The target is the SPP1 family predicted phage head-tail adaptor from Breoghania, possibly a single domain of it.

Target sequence: MTRISDLATRLTVQRPVITDDGAGGAVTSFEPAGAIWGAVMVRGMAERFSDERLDGVVTHRIRLRAPSQVAGGWRLIKGARVFRVLAASDPDDRGRWLDLLAEEEGL

Starting minibinder sequence: SEEEEKLDREFLKQNLSLIIEGIRKKGYSEKFVEKYKKLKADPTKTADEIGEEAEKIKKELEAFIASQ

Computed backbone of the complex, before any changes:
Amino acid sequence: MTRISDLATRLTVQRPVITDDGAGGAVTSFEPAGAIWGAVMVRGMAERFSDERLDGVVTHRIRLRAPSQVAGGWRLIKGARVFRVLAASDPDDRGRWLDLLAEEEGL
Amino acid sequence: SEEEEKLDREFLKQNLSLIIEGIRKKGYSEKFVEKYKKLKADPTKTADEIGEEAEKIKKELEAFIASQ
């Protein structure tokens, strides 16, 4: 299937919430955190990361309009597509975007 | 807010320029370049309208690529 990057798309934002499961562990759920414009870019085949854990998991790079609180553990939604944010690059405080490494769920 | 809308529109228009550049690098039909250029230049569209139109053009381009 040929997929064109979504460089001008609206993404629903979900914030992770960690709660006690009543048995000494924790459960992560997600709450709505609004929506934001973004660019969803398919990871290039030659793209490598020094962190081998990320290198084997990242499917997409996502750019969001700054400012944004999105960070690792957050989710971005486009229709039925769910992107798990793995890491966020530190944006310049005066920058215009936030760069994310993401894994699309179900791939 | 009016300032957020301005920032959103600016962000989207910059991304449209990246789309145009990508279409030309791939050698896809110039009609798609023209569609995106008209969208970028339209002063009457909100960020939401820009995003909606960009999605329509993207689907047309995907169909074109699939037909080759």
């Amino acid at each position: 299937m040929t997929r064109i990057s979504d460089l001008a798309t609206r993404l629903t934002v979900q914030r992770p919430v960690i709660t006690d499961d009543g048995a000494g562990g924790a459960v992560t759920s997600f709450e709505p955190a609004g929506a934001i414009w973004g660019a969803v870019m398919v990871r290039g085949m030659a793209e490598r990361f020094s962190d081998e854990r990320l290198d084997g998991v990242v499917t997409h790079r996502i750019r969001l309009r700054a400012p944004s609180q999105v960070a690792g553990g957050w989710r971005l939604i486009k229709g039925a597509r769910v992107f798990r944010v793995l890491a966020a690059s530190d944006p310049d405080d005066r920058g215009r975007w936030l760069d994310l490494l993401a894994e699309e769920e179900g791939l | 807010s009016e300032e957020e809308e301005k920032l959103d529109r600016e962000f989207l228009k910059q991304n449209l320029s990246l789309i145009i550049e990508g279409i030309r690098k791939k050698g896809y039909s110039e009609k798609f370049v023209e569609k995106y250029k008209k969208l970028k230049a339209d002063p009457t569209k909100t960020a939401d309208e820009i995003g909606e139109e960009a999605e329509k053009i993207k689907k047309e381009l995907e169909a074109f690529i699939a037909s080759q």

All structures and binding effects described here are computed, not measured.

## Trial 1

Assuming the binder acquires E4D, E10Y, L12I and K58R, the complex is predicted to be much less stable. In helix 1, I12 keeps the leucine's contact with target W37 but loses target A8. In helix 3, R58 retains the salt bridge to target D6, but leaves target I4 and sits near the like-charged target K78. Lost packing and repulsion may both contribute. The starting design remains the parent sequence, the best so far.

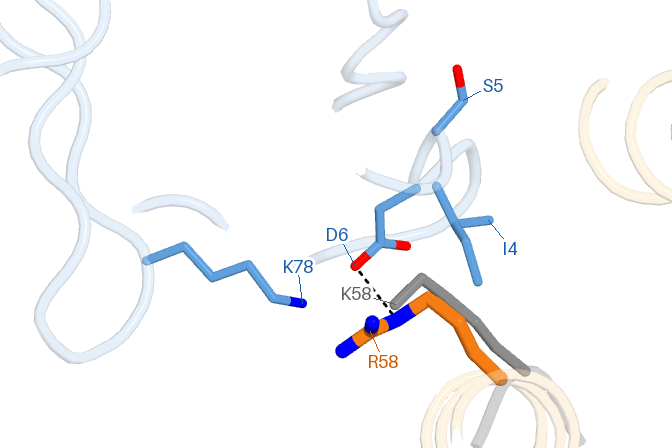
K58R near target I4, D6 and K78, with the old side chain gray, the new one orange and target residues blue. Throughout, dashed lines are the polar contacts of just the one model drawn; the text follows the consensus of the predictions, so the two can differ.

## Trial 2

L7F, I19F, K58L and I65F: a far worse predicted binder. The variant has no reliable placement on the target. In the parent sequence, binder I19 rests on target L7 and binder I65 on target I4, where aromatic rings may fit poorly. Leucine also cannot replace the salt bridge from binder K58 to target D6.

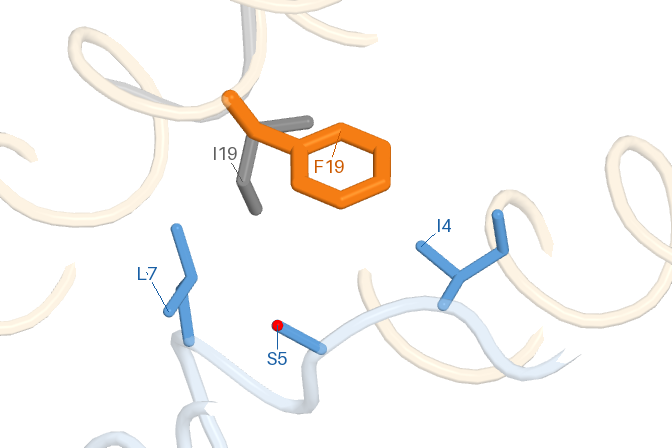
I19F near target I4, S5 and L7, with the variant overlaid on the parent pose.

## Trial 3

Think of L7F, D48T, K58R and E62N as a large downgrade to predicted binding. The binding mode becomes uncertain. The edits alter binder L7, which lies against target R65, and binder K58 and E62, which lie against target I4. L7F and K58R each recur from an earlier setback, but neither is isolated.

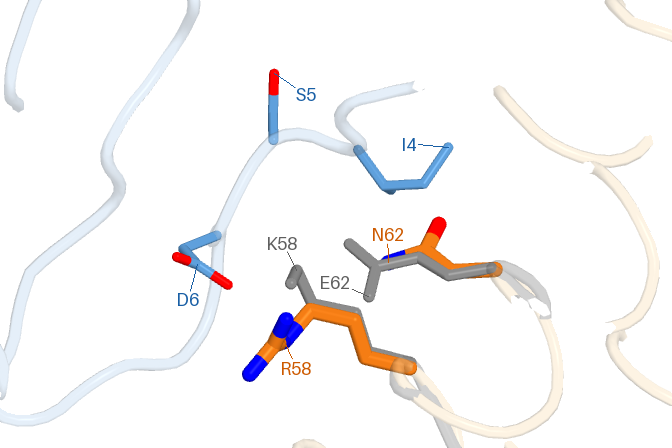
K58R and E62N near target I4, S5 and D6, superimposed on the parent pose.

## Trial 4

In the L7F, L18I, E55T and I65D variant, modelled recognition of the target is much poorer. Binder F7 only grazes target R65, and the charged D65 gives up the isoleucine's hydrophobic contact with target I4. T55 removes a salt bridge to target K78, along with a repulsion from target D6. New packing of binder I18 on target L7 apparently cannot compensate.

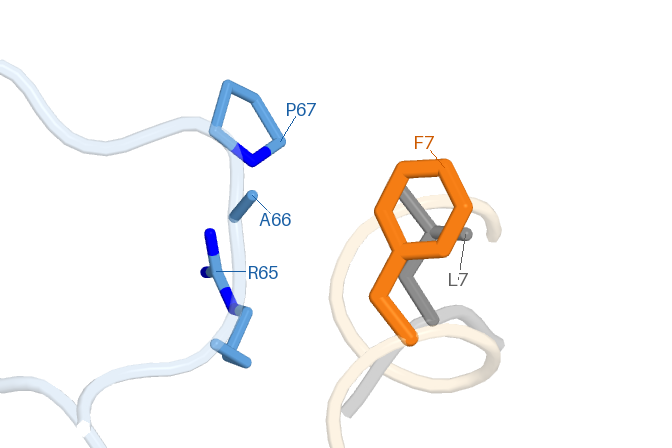
L7F beside target R65, A66 and P67.

## Trial 5

L7Y, L12F and E55Y may render the binder far less potent than the parent sequence, according to the prediction. No dependable pose emerges. Aromatic rings replace the binder leucines that meet target R65, A8 and W37, which could crowd helix 1, and Y55 lacks the charge to pair with target K78.

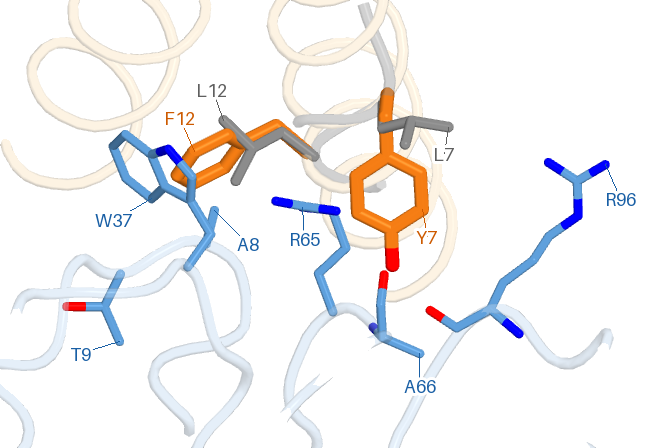
L12F and L7Y near target A8, W37 and R65, overlaid on the parent pose.

## Trial 6

With L7A, F11W and A54S, the complex is expected to be less stable. Binder F11 originally lies across target W37, G38, R63, L64 and R65. Tryptophan reaches target W97 but loses W37 and G38, suggesting that the larger ring sits differently on this patch. The short binder A7 scarcely reaches target R65, and binder D8 stops packing there too.

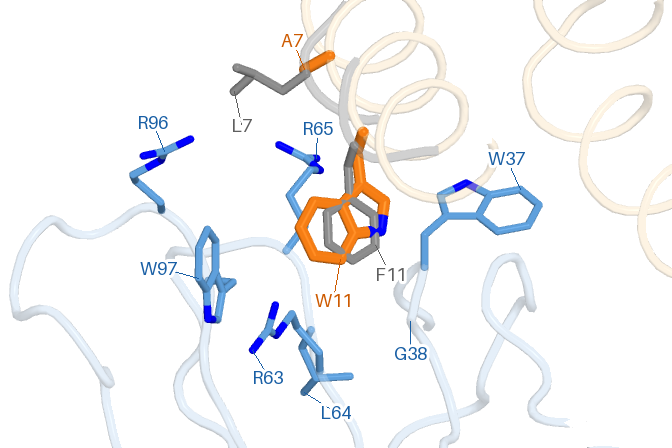
F11W and L7A among target W37, G38, R63, L64, R65 and W97.

## Trial 7

I19F, A47L and G51W: a much weaker binder in the model. Its position on the target is unresolved. Binder A47 packs against target W37, and G51 lies just beside target A8 and W37. These small helix 3 residues may allow a close approach that bulkier ones obstruct, although replacing I19 against target L7 could also matter.

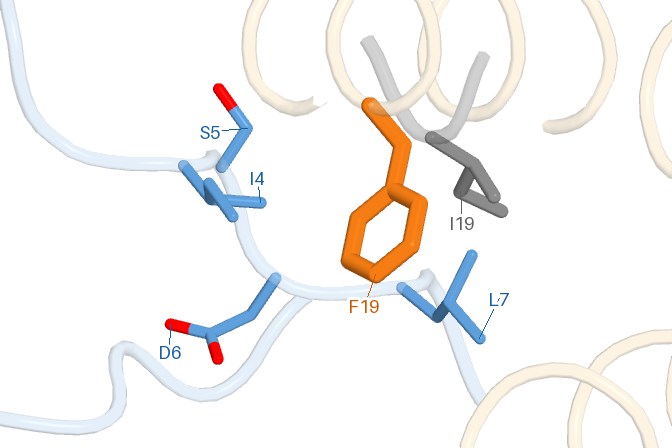
I19F beside target I4, S5, D6 and L7.

## Trial 8

E4A, E10D, I19R and E62D amount to a predicted downgrade to binding. Binder R19 trades the isoleucine's contact with target L7 for packing on target I4 and a hydrogen bond to the target S5 backbone. The shorter binder D62 largely withdraws from target I4. The new polar bond may not repay the lost nonpolar contact.

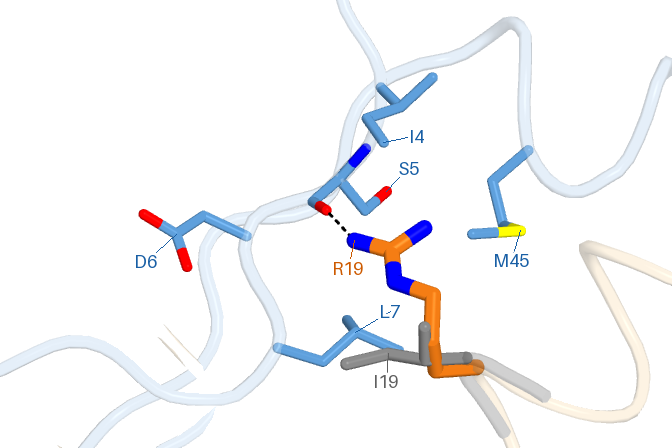
I19R near target I4, S5 and L7.

## Trial 9

In the E4W, F11Y, L18E and A47W variant, computed recognition is far poorer. The model finds no convincing arrangement. Binder Y11 adds a hydroxyl to the ring that meets target W37 through R65, where it may lack a partner. Binder W47 puts a large ring where only a methyl group met target W37. Either could disrupt the fit.

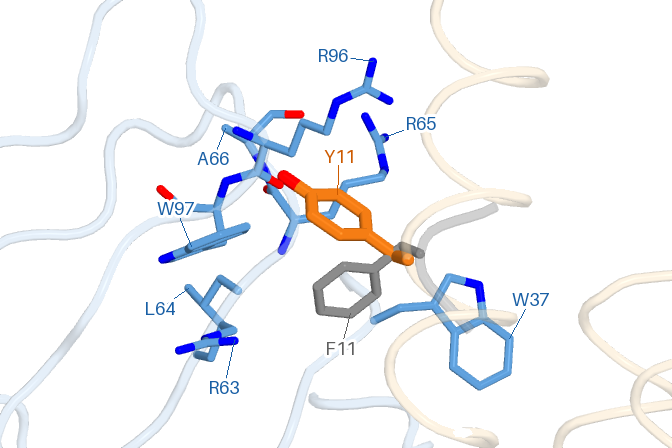
F11Y near target W37, R63, L64, R65 and W97, superimposed on the parent pose.

## Trial 10

L7E, N15F, D48Q and K58R are predicted to leave the binder much less potent. The variant does not settle into a clear pose. Binder N15 hydrogen-bonds to the backbone of target L7, which a phenylalanine side chain cannot do. Binder E7 could in principle attract target R65, but the combination shows no benefit.

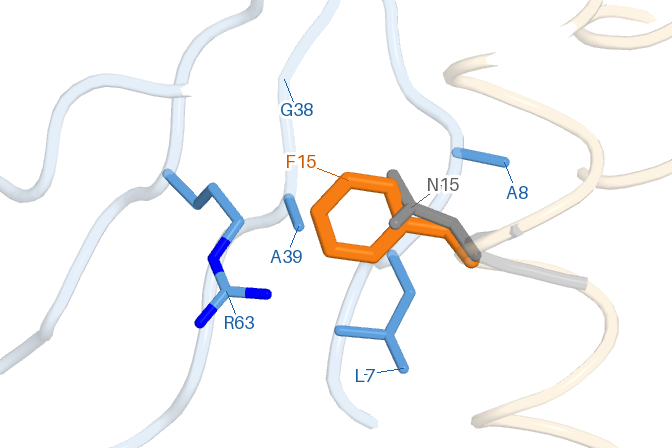
N15F near target L7, A8, G38 and A39, overlaid on the parent pose.

## Trial 11

If the binder takes on E10K, L12F, I19T and K58E, the modelled complex is far less stable. The pose is again uncertain. Binder E58 puts a negative charge where lysine paired with target D6, plausibly turning attraction into repulsion. Binder T19 offers less nonpolar surface to target L7, and F12 adds bulk beside target A8 and W37.

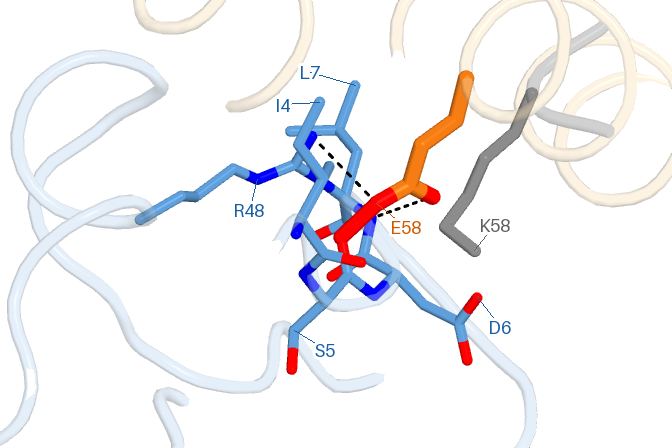
K58E near target I4, S5, D6 and L7.

## Trial 12

Q14E, N15Q, Y36F and A54I: a better predicted binder. In helix 1, E14 packs on target W97, where glutamine had no lasting contact. Binder Q15 keeps an amide and preserves the hydrogen bond to the target L7 backbone. Binder I54 only brushes target A8, F36 stays off the interface, and L7 and D8 lose their packing on target R65. The W97 contact may help, though no edit is tested alone. This variant becomes the parent sequence.

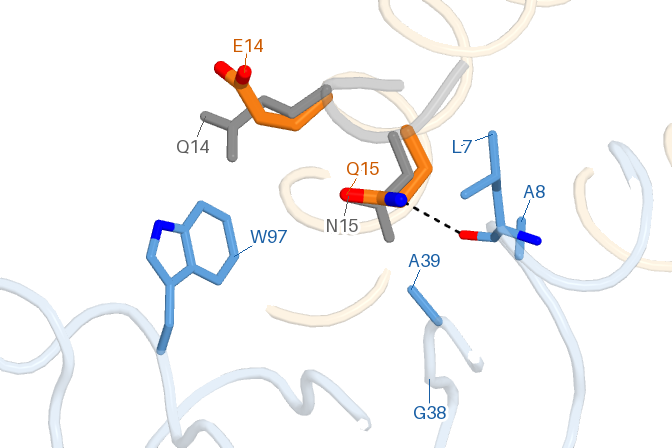
N15Q and Q14E near target L7, A8 and W97.

## Trial 13

Consider D8E, I54G and E55F a large predicted downgrade. The binder shifts on the target. Its longer E8 forms a salt bridge with target R10 instead of R65 and bonds to the target W37 backbone. Despite other new contacts, binder Q15 loses target L7 and binder L12 loses target A8, which may be the greater cost. Glycine could also weaken helix 3.

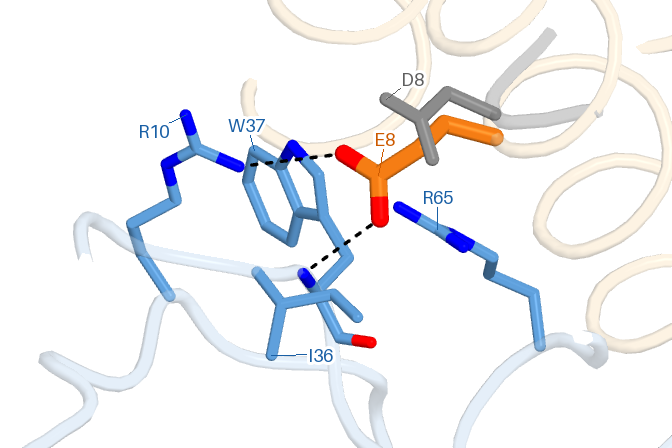
D8E near target R10, W37 and R65.

## Trial 14

The I19V, Y28N, A47V and E55S variant is predicted to recognize the target much more poorly. Binder V19 keeps the isoleucine's contacts with target I4 and L7, and V47 packs more closely than alanine on target W37. Binder K58 gains a bond to the target S5 backbone, while Q15 loses its bond to target L7. That loss may contribute, but the contacts do not explain so large a drop.

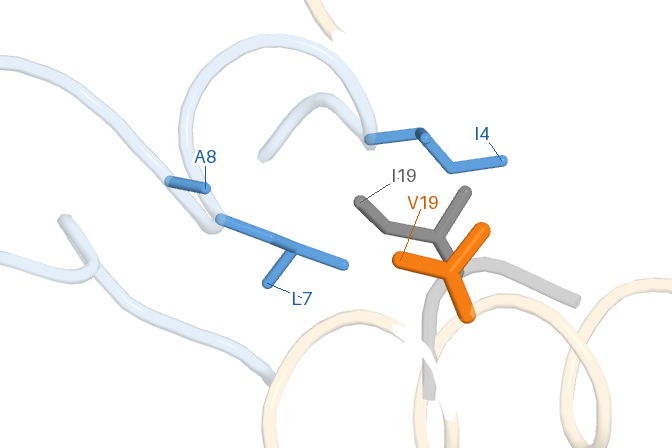
I19V beside target I4, L7 and A8.

## Trial 15

E2A, E5D, F64W and S67A may make the binder more potent, as modelled. None of these positions makes steady contact with the target before or after. Elsewhere, binder Y28 gains packing on target I4 and K58 bonds to the target S5 backbone, while L12 loses target A8. The effect is presumably indirect, perhaps through the binder's own fold. These edits join the parent sequence.

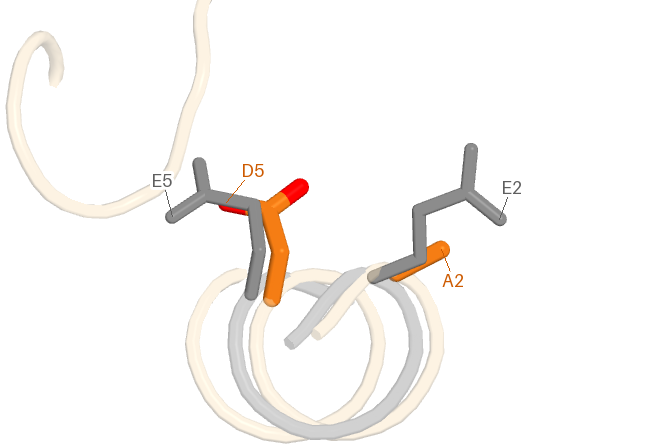
E2A and E5D, with no target residue close enough to be drawn.

## Trial 16

Assuming the binder acquires L16A, E21M and P43K, the predicted complex is more stable. These positions, in helix 1 and a loop, also lack lasting target contact. Binder L12 regains target A8, and Q15 moves its packing and backbone hydrogen bond from target L7 to A8. A small reseating of helix 1 could account for the gain. The edits are carried forward into the parent sequence.

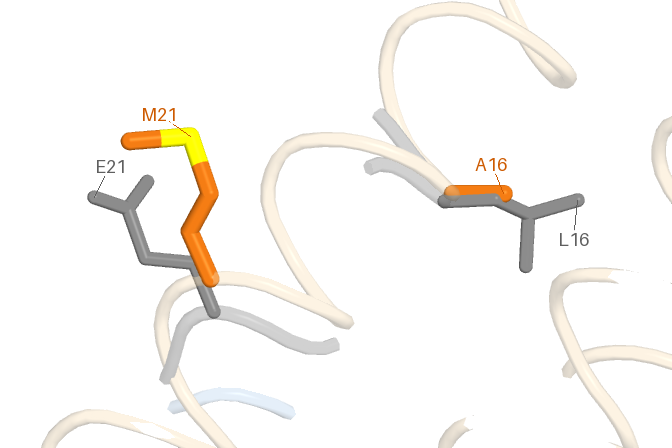
L16A and E21M, with no target residue near enough to appear.

## Trial 17

L7E, F11D and L18Y: a far worse binder by prediction. No credible pose remains. In the parent sequence, binder L7 and L18 touch the target only lightly, whereas F11 covers target W37, G38, R63, L64, R65 and W97. Losing that ring is the likeliest cause, since a small, charged aspartate cannot replace its packing, even near arginines.

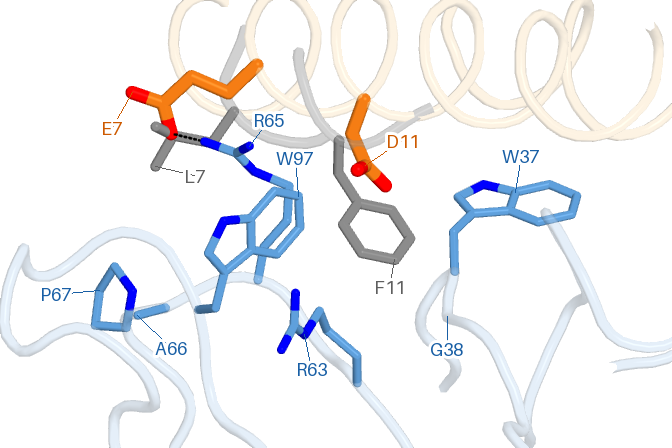
F11D and L7E near target W37, R63, R65 and W97.

## Trial 18

Think of E4D, E14Q, K58L and L61F as a downgrade to modelled binding. Binder L58 cannot make the lysine's hydrogen bonds to the backbone of target S5, L7 and A8, and F61 loosens the leucine's contact with target I4. Binder F11 also loses target L64. New salt bridges, from binder D4 to target R65 and binder D48 to target R10, apparently do not offset this. Binder Q14 still packs on target W97, so that contact does not require a charge.

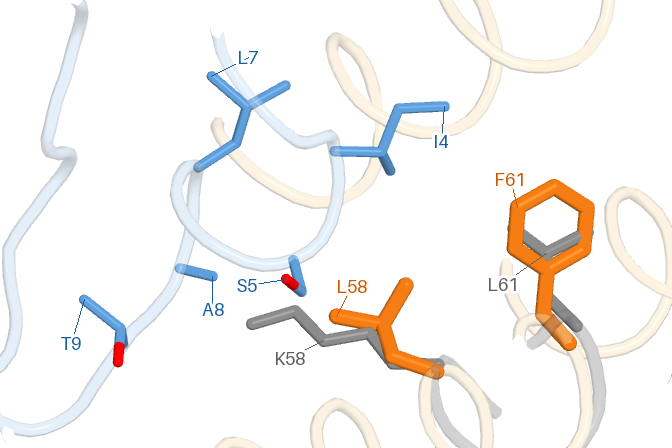
K58L and L61F near target I4, S5, L7 and A8.

## Trial 19

In the K40I, D48E and E52A variant, predicted recognition is poorer. Binder E48 loses the aspartate's faint contacts with target R10 and W37, while positions 40 and 52 stay off the interface. Binder Q15 loses its hydrogen bond to the target A8 backbone, a possible indirect cause. The parent sequence is retained.

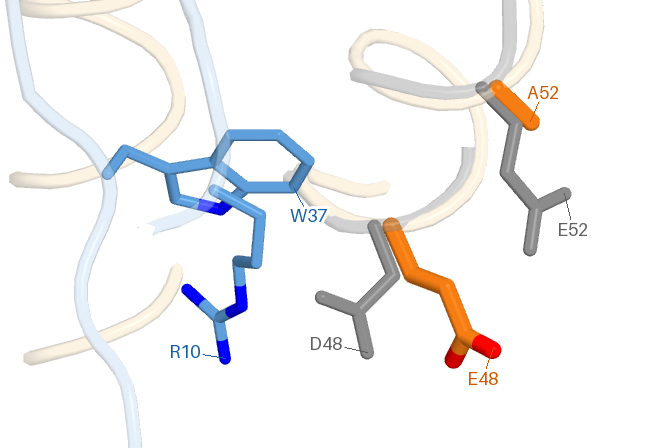
D48E and E52A with target R10 and W37.

## Final design

The best design combines the edits of trials 12, 15 and 16. It is predicted to bind far better than the starting design, with a confidently modelled interface.

Final sequence: SAEEDKLDREFLKEQASLIIMGIRKKGYSEKFVEKFKKLKADKTKTADEIGEEIEKIKKELEAWIAAQ

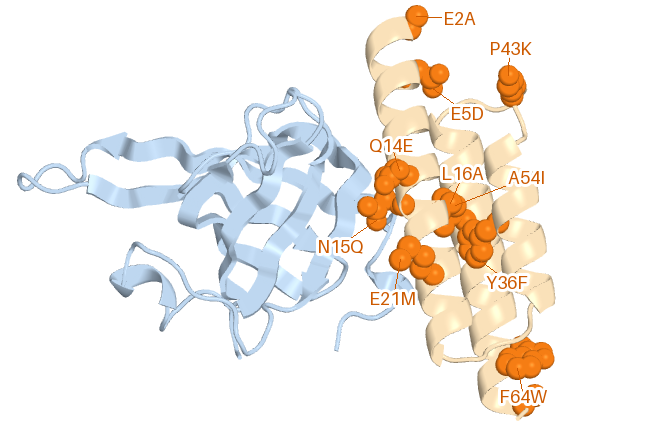
The final complex, with the target pale blue, the binder pale orange and side chains that differ from the start as orange spheres.

## What the predictions favor

On the target's strand surface, the predictions favor phenylalanine at binder position 11, spanning target W37, G38, R63 to R65 and W97. Around it, binder D8 pairs with target R65, L12 packs on target A8 and W37, and the long side chain of E14 rests on target W97.

Near its N-terminus, the target appears to suit backbone hydrogen-bond donors surrounded by nonpolar packing. An amide at binder position 15 and lysine at 58 supply the bonds. Binder I19, Y28 and L61 cover target I4, I19 also meets target L7, and I54 meets target A8. Positions outside the interface may help seat these residues.

Because edits always come in groups, individual preferences remain inferences. The predictions disfavor variants that replace binder L7, F11, L12, I19, E55 or K58, remove the amide at 15, or enlarge A47 and G51 beside target W37. Added salt bridges do not appear to make up for lost packing and backbone hydrogen bonds.